# Interface mutations in a nanobody against a bacterial DUF6697 domain-containing protein

Target, the DUF6697 domain-containing protein: MFDKTKSYARKEIQELVGGEIQTYLPQKNKRILAGCFNRELNPDCPSQVQAGNAGKVTTKAELLISQPDNVFPVFIKPNESSRLYKYIGQYSCLGGTNEQSVLDQAESKSGRYGELSYVFDLQEVE

Starting nanobody (VHH): QVQLQESGGGLVQAGGSLRLSCAASGSIRSNNAMGWYRQAPGKQREFVAISVGDITNDAGSVKGRFTISRDNAKNTVYLQMNSLEPEDTAVYYCNVQRNFVQYWGQGTQVTVSA

Structure prediction before any mutation:
């Protein structure tokens, strides 16, 4: 279905998986359909993802954490200026936390001090 | 460390209801994920329901028959199980996620007779 050697525009991802186009965790009917992450903001993705503290972003993280049986494709762009994502694989969410000590450690890696609501872990399926 | 104690299991006729409880000890915040899994004989442990923040979710296999709820003041999560079927027979385990560690209870047996 997805090709690890191909780059995908965000709209192309939305056409293939559905859901919203302006979010890192597009969903439909309360099911997360993909992860679309920026490596610059998430130096440890896909293994660990830092969710910002805006209300909609927080809700998406909680929704994903609530779906331990969901398997979804992950796409990563290298930086903010890139319009293209690379397909990384199929992943499931192992869980997440908003414990301040974990947020503080994650923030120190990305420089996103005071900007996080959750950190969640993903595992490649297969 | 987190310790979990399930209660409320037992034997019930098909179509009946049970309410499971799980009290957590230790340092648990309202937005730590708490939930329920089950394992039937000869089968893998499977997800049943989870509560995290204001979000709840349940597995398709329980299809709105089960409702998870939570009392954060008591560090307790509940599973209301309605319209029970023999296929729901399993050991039900409470689960809490904290700092990427999964904590499990000892389990409570639910047996649904035809």
């Amino acid at each position: 279905m997805f090709d690890k050697t191909k780059s995908y525009a965000r709209k192309e991802i939305q056409e293939l998986v559905g859901g919203e186009i302006q979010t890192y965790l597009p969903q439909k009917n309360k099911r997360i359909l993909a992860g679309c992450f920026n490596r610059e903001l998430n130096p440890d993705c896909p293994s660990q993802v830092q969710a910002g503290n805006a209300g909609k972003v927080t809700t998406k993280a909680e929704l994903l954490i609530s779906q331990p049986d969901n398997v979804f494709p992950v796409f990563i762009k290298p930086n903010e200026s890139s319009r293209l994502y690379k397909y990384i694989g199929q992943y499931s969410c192992l869980g997440g936390t908003n414990e301040q000590s974990v947020l503080d450690q994650a923030e120190s890696k990305s420089g996103r001090y005071g900007e996080l609501s959750y950190v969640f872990d993903l595992q490649e399926v297969e | 460390q987190v310790q979990l104690q399930e209660s409320g299991g037992g034997l019930v006729q098909a179509g009946g209801s049970l309410r499971l409880s799980c009290a957590a000890s230790g340092s648990i915040r309202s937005n730590n994920a708490m939930g329920w899994y089950r394992q039937a004989p000869g089968k893998q442990r499977e997800f049943v329901a989870i509560s995290v923040g204001d979000i709840t979710n349940d597995a398709g296999s329980v299809k709105g028959r089960f409702t998870i709820s939570r009392d954060n003041a008591k560090n307790t999560v509940y599973l209301q199980m309605n319209s029970l079927e023999p296929e729901d027979t399993a050991v039900y385990y409470c689960n809490v996620q904290r700092n990427f560690v999964q904590y499990w209870g000892q389990g409570t047996q639910v047996t649904v007779s035809a």

All structures and binding effects described here are predicted rather than measured. Numbering is sequential along each chain, not by an antibody scheme, and residues belong to the binder unless assigned to the target.

The site has two parts. A target helix bearing E62, L63, I65 and S66 meets the binder's CDR2, while framework F47 rests on the adjoining target P68 and D69. A target strand, L94 to T97, offers backbone hydrogen bonds to CDR3, which also covers nearby target V102 and V119 to D121.

Each round mutates the current lead, initially the starting nanobody, and is compared with it.

## CDR1 and the helix face

Round 1 combines M34→R and G53→R. M34 has no stable target contact, and G53 grazes target E62. Should these mutations be made, recognition of the target is predicted to continue essentially unaltered, so neither is kept. R53 forms a salt bridge with target E62, I50 reaches target P68, and R34 stays unengaged. The new charge pair may only repay the cost of shedding water.

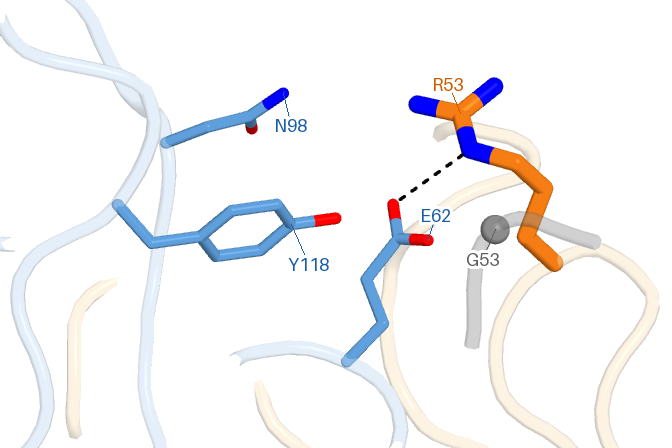
G53→R beside target E62, N98 and Y118, with the old side chain gray, the new one orange and target residues blue. Each close-up shows one of several predicted models, with close polar atoms joined by dashes; a bond that most other predictions lack is treated as absent in the text.

Round 2 tries R29→K and I55→E, where R29 brushes target N98 and E99 and I55 lies against target E62 and L63. Binding drops, per model, and the pair is discarded. K29 makes no lasting contact, while E55 retains the packing and adds a salt bridge to target K30. A carboxylate beside target E62 may offset that attraction, but neither mutation is isolated.

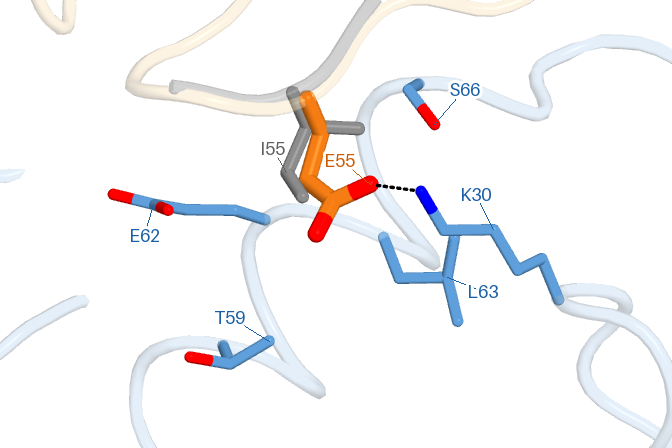
I55→E among target K30, E62 and L63.

Round 3 pairs R29→K with G53→N, replacing light contacts with target N98 and E99, and with target E62, respectively. The predicted effect on binding is neutral, and the current lead stands. K29 skims target E99, and N53 hydrogen-bonds to target E62. V52 loses contact with target I65, which may cancel any gain.

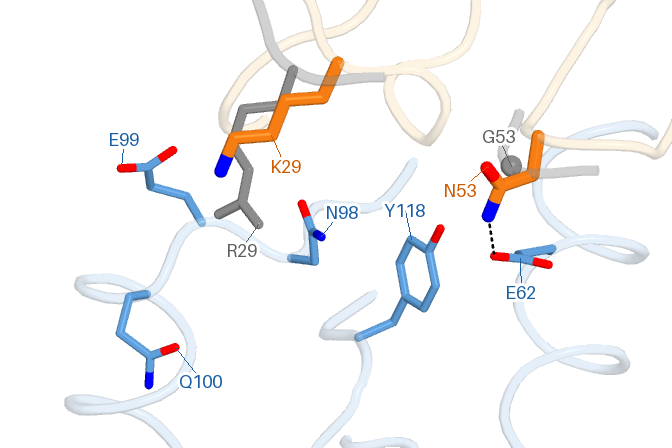
G53→N and R29→K with target E62, N98 and E99.

## The CDR2 and CDR3 contact patches

Round 4 introduces I55→E and F100→L. I55 contacts target E62 and L63, and F100 spreads over target G96, T97, V102 and V119 to D121. Once both are in the sequence, affinity is expected to be about unchanged, and neither is retained. E55 again pairs with target K30, while L100 touches only target G96, T97 and D121. The ring's broader footprint therefore seems dispensable.

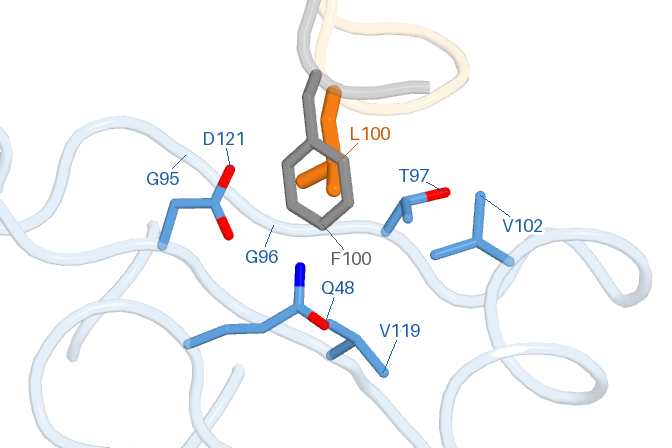
F100→L against target G96, T97, V102, V119 and D121.

Round 5 makes R29→G, G53→V and I55→P. R29 and G53 sit at the fringe of the interface, whereas I55 rests on target E62 and L63. Adding these mutations should make binding far weaker, by prediction, and they are dropped. The variant cannot be placed reliably on the target, so its contacts are unknown. Removing a glycine and inserting a proline both restrict the backbone and could distort CDR2.

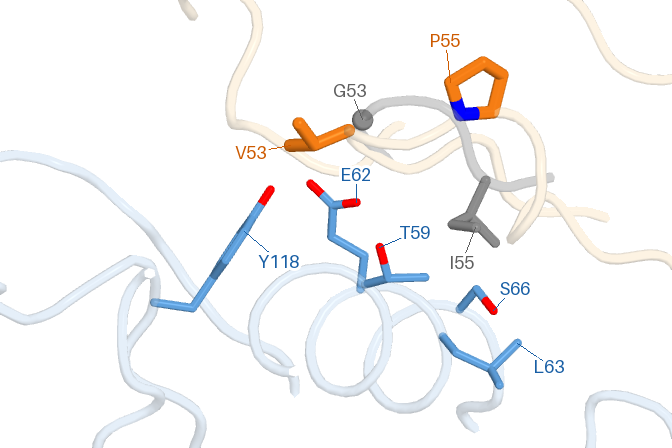
I55→P and G53→V, superimposed on the current lead's pose, near target E62, L63 and S66.

Round 6 tests N57→T and R98→M. N57 lies against target S66 and hydrogen-bonds to its backbone, while R98 grazes target E99. Carrying both, the binder is predicted to attach much less firmly, so the current lead remains. T57 still bonds to target S66, but no longer through the target backbone, and M98 has no stable partner. Losing either that backbone bond or the positive charge near target E99 could be responsible.

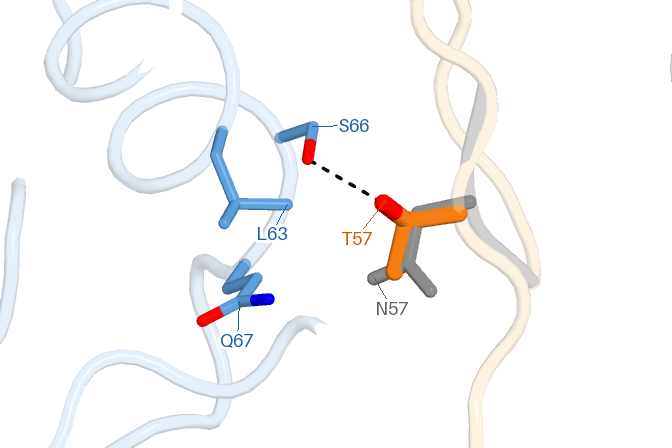
N57→T beside target L63, S66 and Q67.

Round 7 combines V52→I and G53→S. V52 sits on target E62, I65 and S66, and G53 just reaches target E62. Should these mutations be made, modelled recognition will improve, and the variant becomes the current lead. I52 exchanges target S66 for target Y118, S53 hydrogen-bonds to target E62, and F100 extends to target G95. Longer hydrophobic reach and a small polar neighbour plausibly suit this face, though their shares are unresolved.

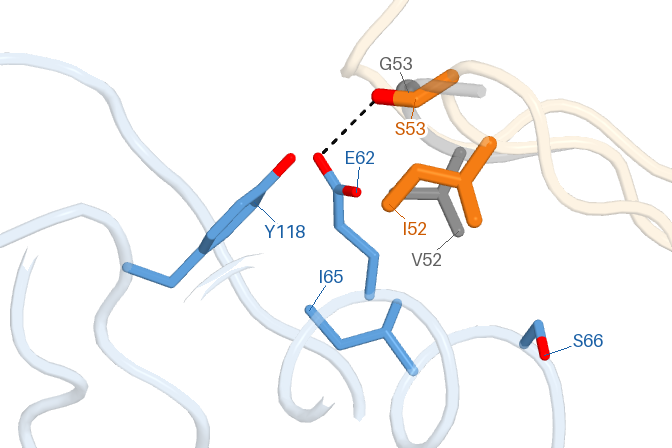
V52→I and G53→S with target E62, I65, S66 and Y118.

Round 8 tries S53→G and F100→L, replacing the serine bonded to target E62 and the ring lying across the target strands. Binding holds steady, per model, and neither mutation is kept. G53 loses the bond, and L100 covers target G96, T97, V102 and D121. Meanwhile I52 gains target S66 and Q97 regains a bond to the target G96 backbone, so losses and gains may balance.

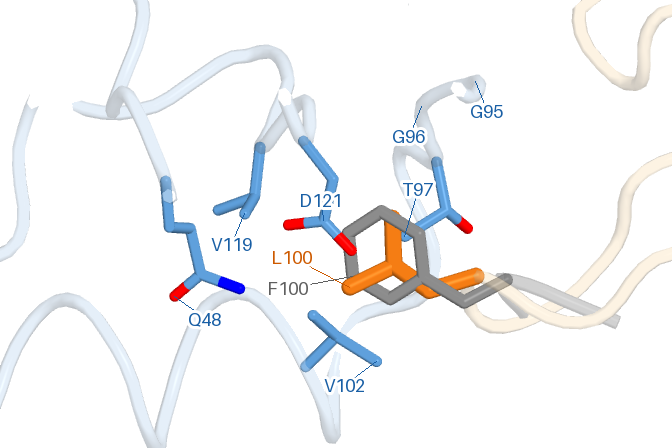
F100→L near target G96, T97, V102 and D121.

Round 9 introduces I50→T and N57→K. Both original residues press on target S66, and N57 also bonds to its backbone. The computed effect on binding is strongly negative, and the pair is rejected. No dependable pose emerges from which to read contacts. Together with round 6, this suggests that asparagine's short amide matters at position 57, although each round includes a second mutation.

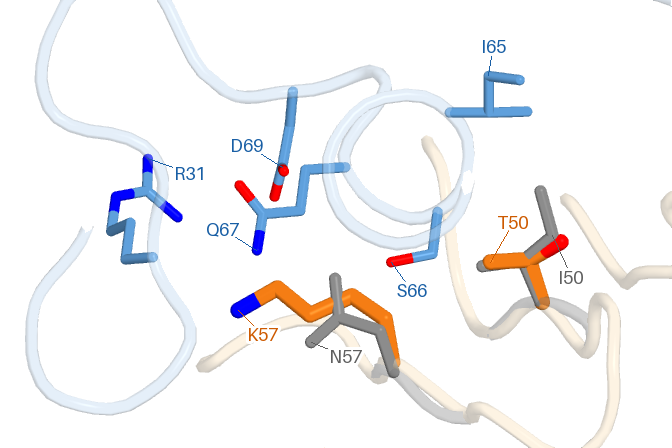
N57→K and I50→T, superimposed on the current lead's pose, near target R31, S66 and D69.

## CDR3 along the target strand

Round 10 makes F100→L and V101→R. F100 covers target G95 to T97, V102 and V119 to D121, while V101 has no persistent contact. Once both are in the sequence, predicted affinity is higher, and this becomes the current lead. L100 fits against target G96, T97, V102, V119 and D121, and R101 finds no stable partner. As in round 8, Q97 bonds to the target G96 backbone and I52 touches target S66. Leucine may let the loop settle, and arginine may complement the acidic surroundings from a distance.

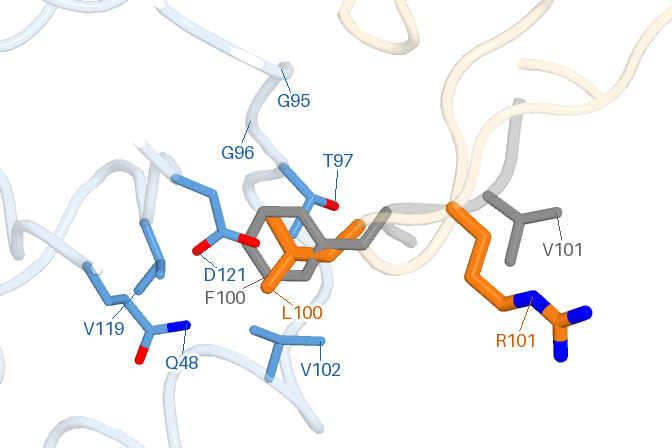
F100→L and V101→R with target G96, T97, V102, V119 and D121.

Round 11 tests N99→A and Q102→H. N99 leans on target E99, and Q102 hydrogen-bonds to the target L94 backbone. Adding these mutations is expected to make binding tighter, and both join the current lead. H102 preserves the bond, and the backbone of A99 now bonds to target T97, although I52 leaves target S66. A smaller side chain at position 99 may let the main chain approach the strand.

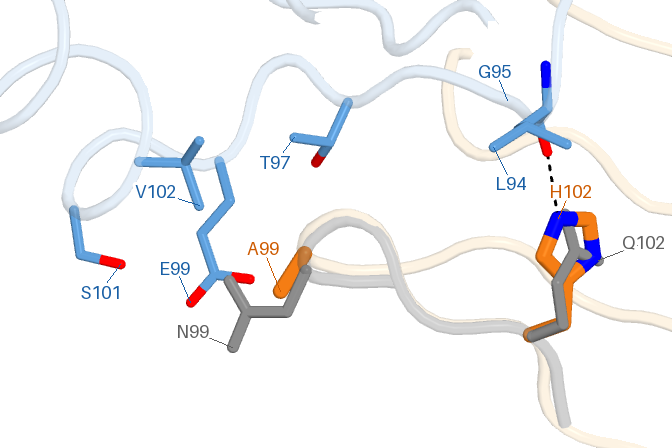
N99→A and Q102→H along target L94, T97 and E99.

## Side-chain packing at the helix and strands

Round 12 pairs I52→V with R98→K. I52 contacts target E62, I65 and Y118, and R98 skims target T97 and E99. Carrying both, the binder is predicted to attach with about equal firmness, and the current lead is unchanged. V52 touches target E62 and S66, K98 brushes target E99, and S53 loses its bond to target E62. The CDR2 contacts gained in round 7 thus appear nonessential in this background.

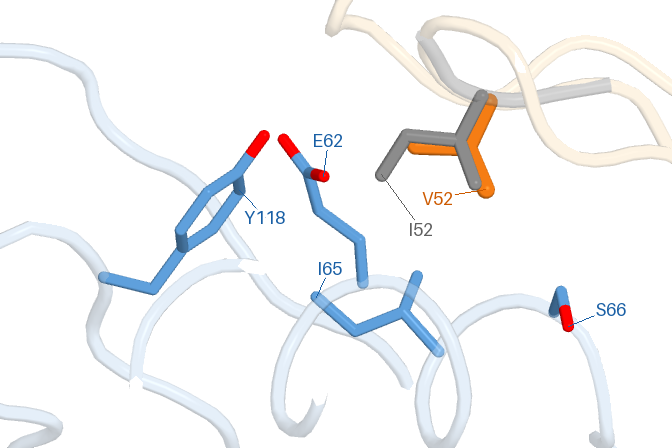
I52→V against target E62, I65, S66 and Y118.

Round 13 combines N32→T, A99→S and L100→W. N32 grazes target N98, A99 bonds through its backbone to target T97, and L100 spans the target strands. Should these mutations be made, recognition is predicted to deteriorate, so they are set aside. T32 still grazes target N98, S99 bonds to target E99 instead of T97, and W100 touches only target V102 and Q105. The bulky indole may lift CDR3 off the strand, though its effect is not isolated.

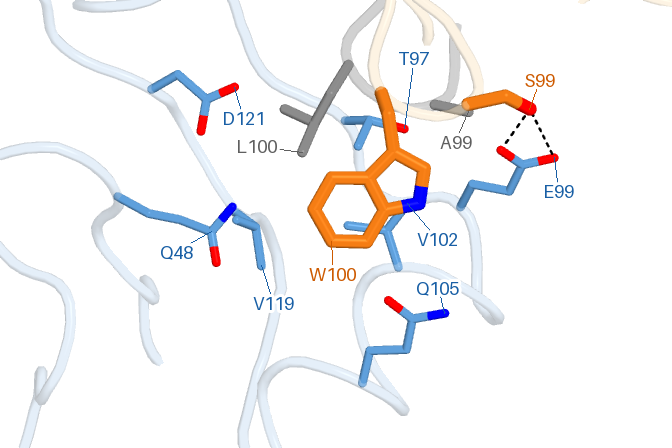
L100→W and A99→S among target T97, E99, V102 and Q105.

Round 14 tries N31→G, I50→Y and I52→L. N31 hydrogen-bonds to target N98, I50 rests on target S66, and I52 meets target E62, I65 and Y118. Modelled binding holds steady, and none is carried forward. G31 gives up the bond and L52 loses target Y118, but Y50 adds target P68, R29 bonds to target N98, and N57 reaches target Q67. These exchanges may compensate for one another.

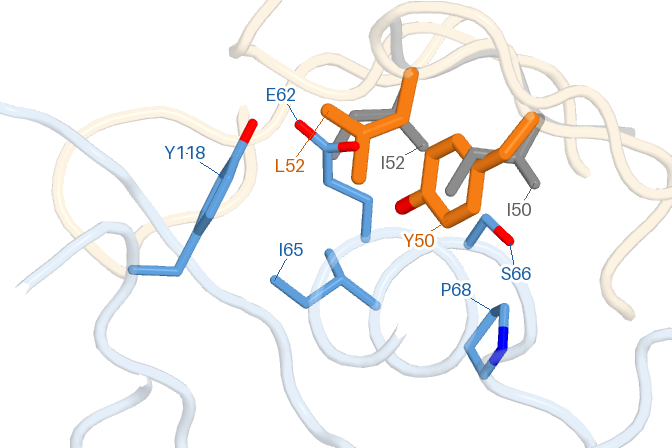
I52→L and I50→Y with target I65, S66, P68 and Y118.

Round 15 introduces N31→I, A99→T and L100→Y. N31 bonds to target N98, A99 bonds to target T97, and L100 lies across the target strands. The predicted effect on binding is strongly negative, and the current lead stands. I31 disengages, T99 loses the backbone bond, and Y100 bonds to target Q48 while leaving target G96, T97 and V119. Q97 also releases target G96. New bonds from N32 to target G96 and T97 apparently cannot make up for a displaced CDR3.

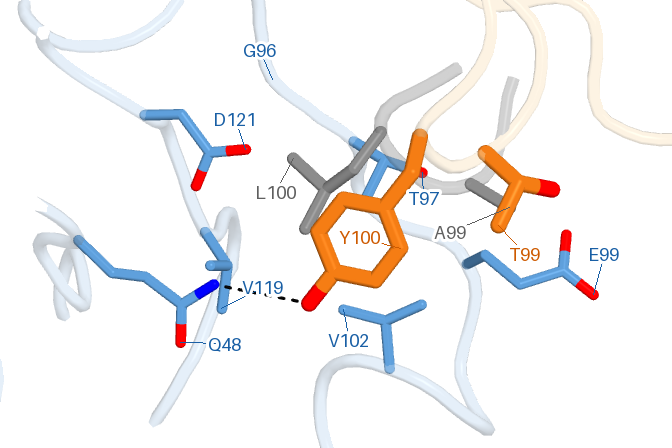
L100→Y and A99→T near target Q48, T97, V102 and D121.

## The periphery and the base of CDR3

Round 16 makes R29→S, S30→R and D58→Y, at positions with no stable target contact. Once these are in the sequence, affinity is computed to be higher, and the variant becomes the current lead. The new side chains also remain unengaged. N31 switches its hydrogen bond from target N98 to target Y118, and S53 settles against target E62. These shifts do not clearly explain the gain, which may be indirect.

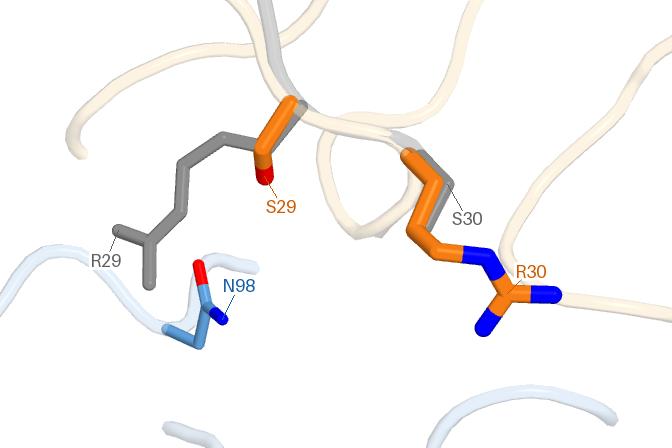
R29→S and S30→R with target N98.

Round 17 tests Q97→N and R98→K. Q97 bonds to the target G96 backbone, and R98 now forms a salt bridge with target E99. Adding these mutations should make predicted binding little different, and they are not adopted. N97 and K98 reproduce both interactions, suggesting that the amide and the positive charge matter more than exact side-chain length.

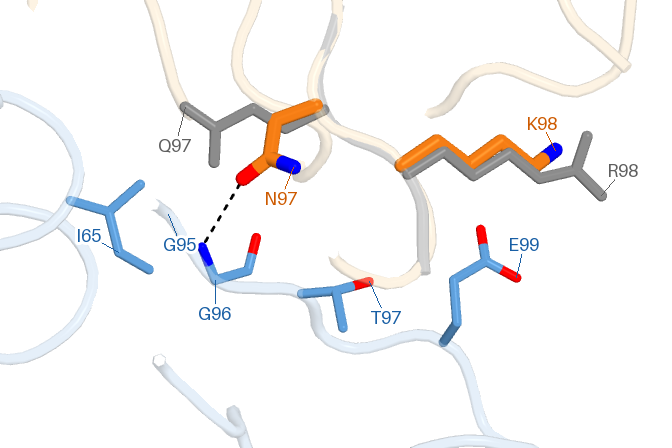
Q97→N and R98→K beside target G96, T97 and E99.

## The whole interface

The best design is that of round 16, with a confidently modelled interface and far better predicted binding than the start. It carries R29→S, S30→R, V52→I, G53→S, D58→Y, N99→A, F100→L, V101→R and Q102→H.

Final nanobody: QVQLQESGGGLVQAGGSLRLSCAASGSISRNNAMGWYRQAPGKQREFVAISISDITNYAGSVKGRFTISRDNAKNTVYLQMNSLEPEDTAVYYCNVQRALRHYWGQGTQVTVSA

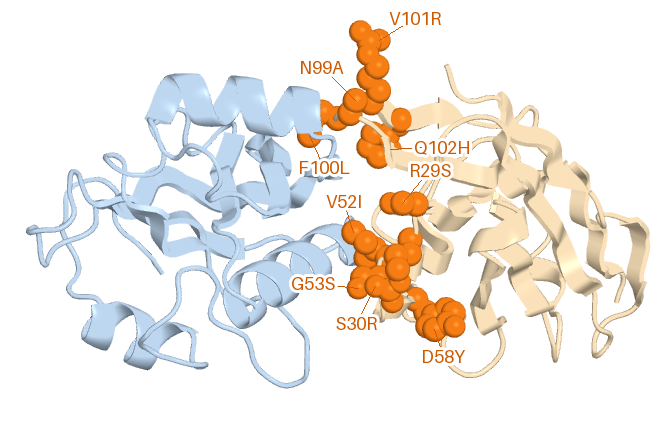
The final complex, with the target pale blue, the binder pale orange and side chains that differ from the start as orange spheres.

At the target helix and its adjoining loop, the predictions favor hydrophobic packing from F47, I50, I52 and I55, with some latitude in size at positions 50 and 52. S53 sits beside target E62, and N57 supplies an amide to the target S66 backbone. Along the strand, they favor bonds to the target backbone from an amide at 97 and histidine or glutamine at 102, together with a positive residue at 98 near target E99, a small alanine at 99 and leucine at 100.

The predictions disfavor variants that replace N57, combine valine at 53 with proline at 55, or pair tryptophan or tyrosine at 100 with a larger residue at 99. All these preferences come from combined mutations. An added salt bridge at the helix brings no predicted gain in the variants tried, whereas the favored designs combine compact hydrophobic packing with hydrogen bonds to the target backbone.